The binder covers a mostly helical surface of the small ribosomal subunit protein uS2c (rps2) from Bigelowiella natans, where aromatic and aliphatic side chains lie among charged ones.

Target sequence: MNFELKNFNTIRINKNQTILIKTTNLENSSKEDTYQFILKMLKAGVHFGHKIKKWNPKMSPFIYQKLQGIHIIDIIQSYTYLKKACKLVYSKSLTDNYNTFLFVGTKKQSPIPNSIFYHASRCNSFYINNKWLSGMLTNWENTTRSINTLKYLKVYQKTNMFSKLSMKTHSIIDKKKNRLEKYFGGIQNMTSLPSTVILVGQHNEITASKECRKLGINNITILDTDCNPEFVDLFIPANDDSSSSLNLILGELQVAINIGRQKFCENLKTWKNSSSILKQI

Starting nanobody (VHH): EVQLVESGGGLVQPGGSLRLSCAASGSIFSDYYMAWYRQAPGKGRELVAGIYSDDSTSYADSVKGRFTISRDNAKNTLYLQMNSLRPEDTAVYYCARDDYVWGSYEYFDYWGQGTLVTVSS

All structures and outcomes here come from computation, not from experiment. Numbering is sequential along each chain, not an antibody scheme, and residues belong to the binder unless marked as the target's.

## Mutant 1: S27F/Y32N/S53N

In CDR1, S27 and Y32 make no steady target contact, while S53 in CDR2 grazes target L88. Is S27F/Y32N/S53N beneficial, detrimental, or neutral?

Neutral, as predicted against the starting design, which is kept. The binder shifts, and N53 rests against target L88 and hydrogen-bonds to the backbone of target K84. N32 brushes target K87, and F27 finds no partner. Extra contacts need not mean a better design.

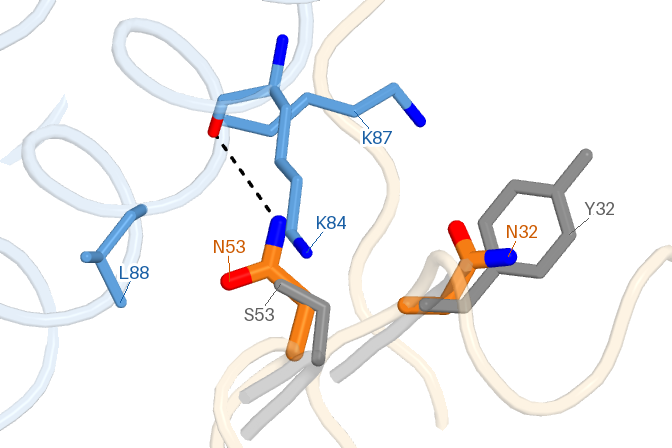
S53N and Y32N, with old side chains in gray, new ones in orange, and target K84, K87 and L88 in blue. In every panel, a dashed line is a polar contact in that particular model; the text goes by what most predictions agree on, which may be fewer bonds.

## Mutant 2: I28T/Y105H

I28 in CDR1 has no lasting contact. Y105 in CDR3 lies against target E252, V255 and I259, hydrogen-bonding to the glutamate. True or false: I28T/Y105H makes a weaker binder.

False; predicted binding barely shifts, and neither swap is kept. H105 packs less against target E252 but retains the hydrogen bond and both hydrophobic contacts, so the smaller polar ring seems sufficient.

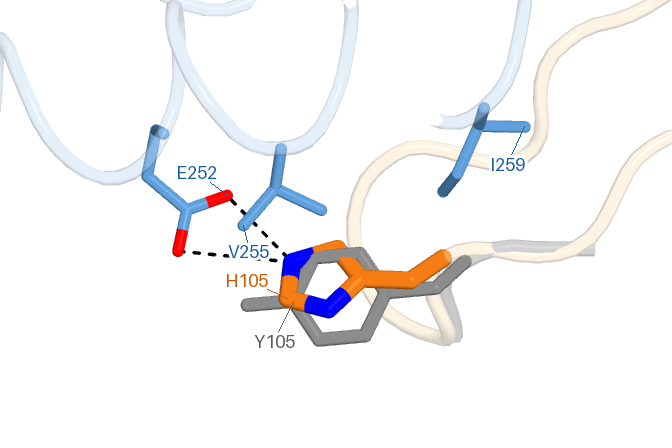
Y105H beside target E252, V255 and I259.

## Mutant 3: S53N/S58H/Y105H/Y110H

S53 skims target L88, and Y105 meets target E252, V255 and I259. S58 in CDR2 and Y110 in CDR3 lack steady partners. Does S53N/S58H/Y105H/Y110H compromise binding?

No, modelled binding is intact but no better, so the starting design stays. In a shifted pose, N53 touches target L88 and hydrogen-bonds to target S91, H58 meets target T95, and H105 behaves as before.

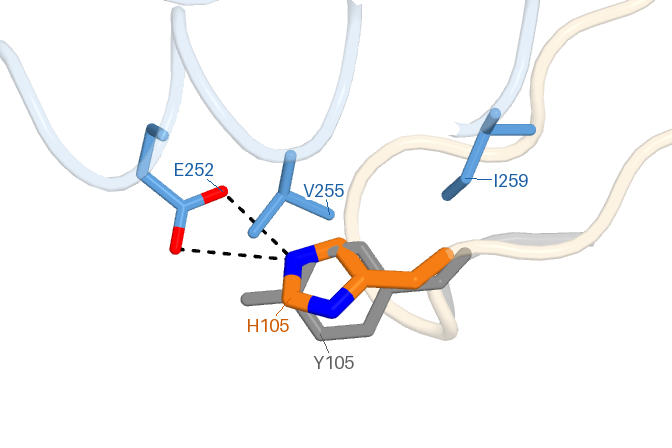
Y105H with target E252, V255 and I259.

## Mutant 4: S53N/Y105H

Here only S53, near target L88, and Y105, on target E252, V255 and I259, change. Does binding survive S53N/Y105H intact?

Yes, it is predicted to be about the same, and the pair is set aside. H105 keeps its hydrogen bond, and N53 again bonds to the backbone of target K84. As the binder shifts, S56 loses its bond to target K92, so gains and losses may cancel.

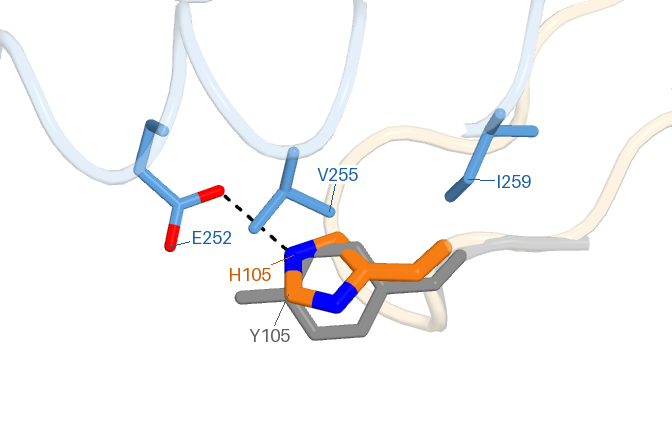
Target E252, V255 and I259 around Y105H.

## Mutant 5: S104G/F108T/Y110H

None of the CDR3 residues S104, F108 and Y110 steadily touches the target. Is S104G/F108T/Y110H beneficial, detrimental, or neutral?

Strongly detrimental in the prediction, and the mutant is dropped. It cannot be placed reliably on the target, so contacts offer no explanation. Glycine may loosen the loop, or F108 may support its fold. Y110H is tolerated in mutant 3, but no swap is isolated here.

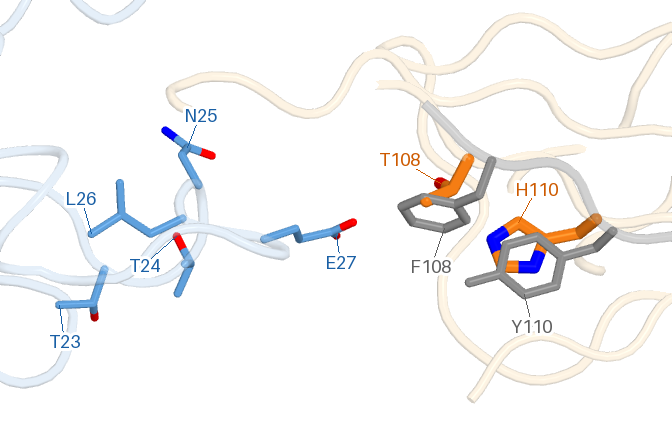
F108T and Y110H with the target stretch from T23 to E27.

## Mutant 6: S30D/S53E/S104K

S30 in CDR1 and S104 in CDR3 have no steady partners, and S53 only grazes target L88. True or false: S30D/S53E/S104K weakens binding.

False, predicted binding strengthens, and this becomes the best design so far. The pose shifts, E53 hydrogen-bonds to target S91, K104 just reaches target D33, and D98 gains a salt bridge to target K263. D30 stays unengaged. The longer charged side chains may suit their polar surroundings, though no single swap can take the credit.

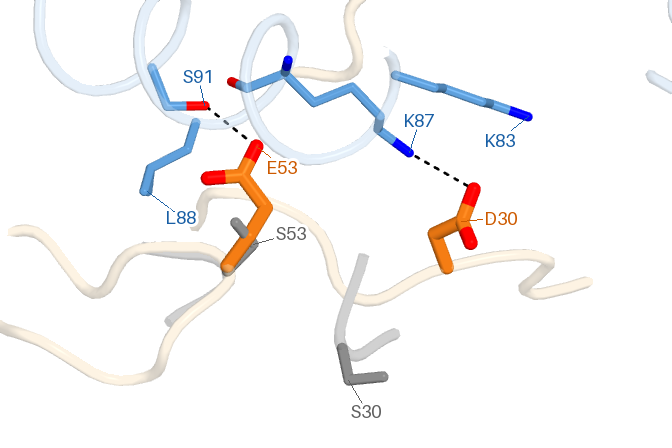
S53E and S30D with target K83, K87, L88 and S91.

## Mutant 7: V101E/E106R

V101 and E106 sit in CDR3 without lasting target contacts. Does V101E/E106R compromise binding?

No, computed binding matches the best design so far, which stays. Neither new side chain engages the target, which may explain why the charge changes are tolerated. Nearby, K104 forms a salt bridge with target D33, while Y105 leaves target I259.

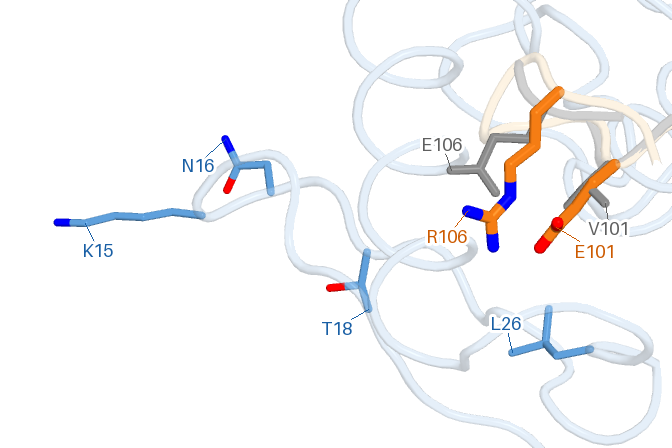
V101E and E106R with target K15, N16, T18 and L26.

## Mutant 8: W102N/K104L

W102 in CDR3 nestles among target F37, Y79, L82, K83, C86 and E252, hydrogen-bonding to the last. K104 lightly touches target D33. Does binding survive W102N/K104L intact?

No, it is predicted to weaken greatly, and the swaps are discarded. No dependable bound arrangement emerges. Asparagine probably cannot fill the space of tryptophan's broad ring, although K104L may share the blame.

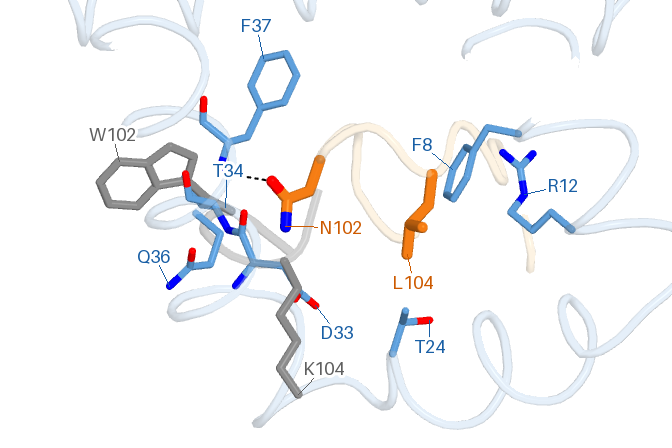
W102N and K104L, with the old binder laid onto the new pose, near target residues including D33, T34 and F37.

## Mutant 9: V101E

V101, with no steady target partner, now changes alone. Is V101E beneficial, detrimental, or neutral?

Neutral by prediction, so valine stays. E101 brushes target L26 in a shifted pose. K104 gains contacts with target R12 and N28, while S56, Y100 and Y107 each lose one of theirs. Position 101 itself seems to contribute little.

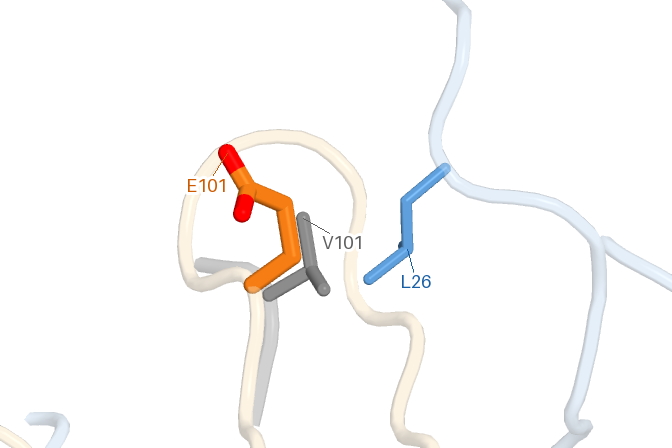
V101E beside target L26.

## Mutant 10: G50A

G50 in CDR2 makes no lasting contact with the target. True or false: G50A makes a weaker binder.

False, it is modelled as a stronger binder, and A50 is carried forward. Alanine has no steady contact either. The pose shifts and K104 forms a salt bridge with target D33, but mutant 7 has that bridge without benefit. The contacts leave the gain unexplained; perhaps the added methyl group steadies the binder's own structure.

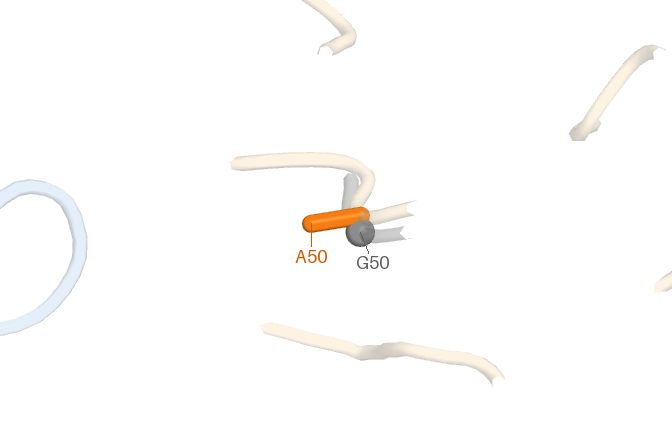
G50A, with no target residue close enough to draw.

## Mutant 11: D98F

D98 in CDR3 touches target Y90, L94 and K263, with a hydrogen bond to the tyrosine and a salt bridge to the lysine. Does D98F compromise binding?

Yes, predicted binding is compromised, and aspartate stays. Of those partners, F98 keeps only target L94. The binder shifts, and Y33, Y105 and D109 lose some packing. A nonpolar ring apparently cannot replace the carboxylate's polar interactions.

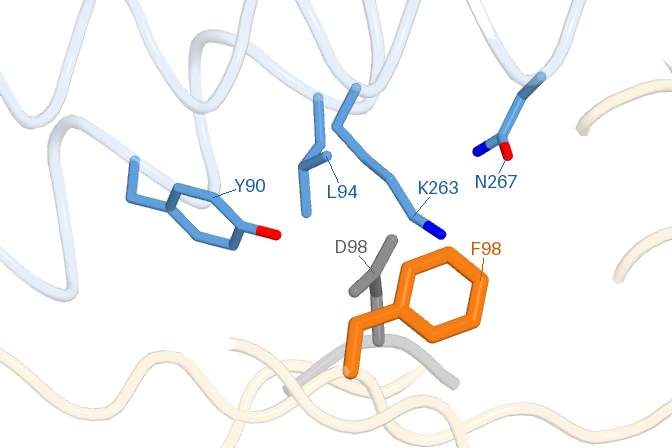
D98F with target Y90, L94, K263 and N267.

## Mutant 12: I28T/G103L/Y105H

I28 in CDR1 and G103 in CDR3 lack steady contacts, while Y105 meets target E252, V255 and I259. Does binding survive I28T/G103L/Y105H intact?

Yes, and it improves slightly in the prediction, so all three swaps are kept. The pose shifts, and L103 settles against target D33, F37 and Y79. H105 retains the hydrogen bond to target E252, and T28 stays free. Since I28T/Y105H is neutral in mutant 2, leucine against the aromatic rings is the likeliest cause, though that comparison uses an earlier design.

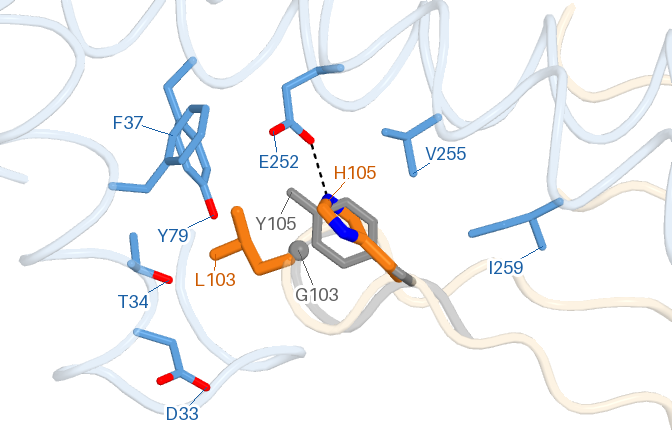
G103L and Y105H with target residues including D33, F37, Y79, E252, V255 and I259.

## Mutant 13: D98W

In the best design so far, D98 hydrogen-bonds to target Y90 and rests against it and target L94. Is D98W beneficial, detrimental, or neutral?

Detrimental, with a large predicted loss, and it is not kept. W98 touches target L94, T95 and W271 but lacks the bond to target Y90. Y33, S56 and Y100 also lose contacts. As with phenylalanine, bulk seems to sacrifice a polar anchor and disturb the surrounding interface.

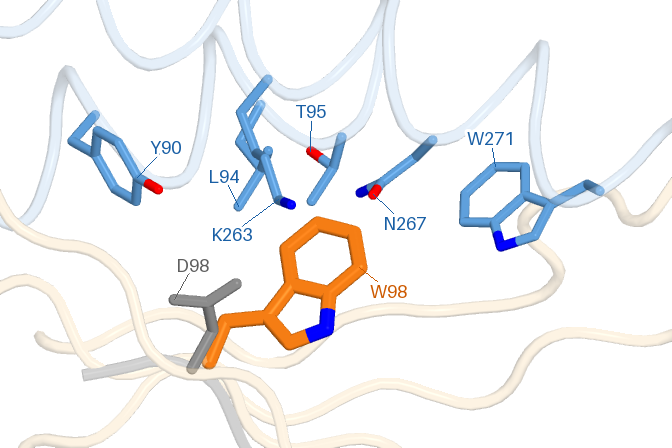
D98W with target Y90, L94, T95, K263, N267 and W271.

## Mutant 14: E53D

E53 in CDR2 lies against target K87 and hydrogen-bonds to target S91. True or false: E53D makes a weaker binder.

True, it is predicted to become far weaker, and glutamate stays. D53 only grazes target K87. The binder shifts, Y52 leaves target S91, and framework Y37 and R45 leave target W271. Short, neutral serine and asparagine fare alike in earlier designs, with or without a bond to target S91, so the trouble may be a poorly placed charge more than the lost bond alone.

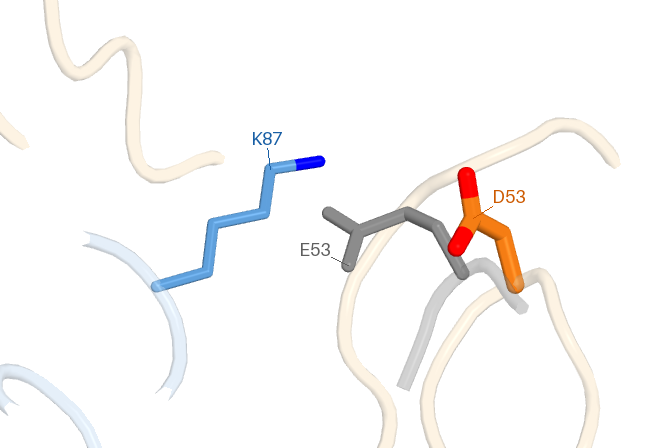
E53D near target K87, with the old binder laid onto the new pose.

## The resulting design

The overall best is mutant 12, carrying I28T/S30D/G50A/S53E/G103L/S104K/Y105H. Its predicted binding is far better than the starting design's, and its interface is modelled with confidence.

Final sequence: EVQLVESGGGLVQPGGSLRLSCAASGSTFDDYYMAWYRQAPGKGRELVAAIYEDDSTSYADSVKGRFTISRDNAKNTLYLQMNSLRPEDTAVYYCARDDYVWLKHEYFDYWGQGTLVTVSS

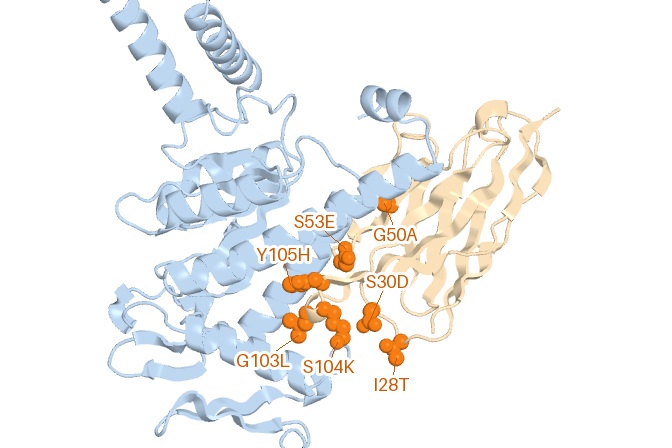
The whole final complex, with the target pale blue, the binder pale orange, and side chains that differ from the start as orange spheres.

## What this target wants

The predictions favor a CDR3 that combines hydrophobic packing with well-placed polar groups. Tryptophan suits position 102, with leucine at 103 probably extending its contact with target F37 and Y79. Aspartate suits 98, beside target Y90. Either histidine or tyrosine at 105 bonds to target E252, and lysine at 104 can pair with target D33. In CDR2, they favor alanine at 50 and glutamate at 53.

Other contacts persist but are never tested by a swap. Y100 and Y107 cover target Y90 and I259, Y33 and Y52 cover target S91 and T95, and D109 pairs with target K263. Framework Y37, R45 and W111 gather around target W271.

The predictions disfavor large aromatics at 98, aspartate at 53, and the combinations W102N/K104L and S104G/F108T/Y110H. That last set, like G50A, suggests that residues can matter without steadily touching the target.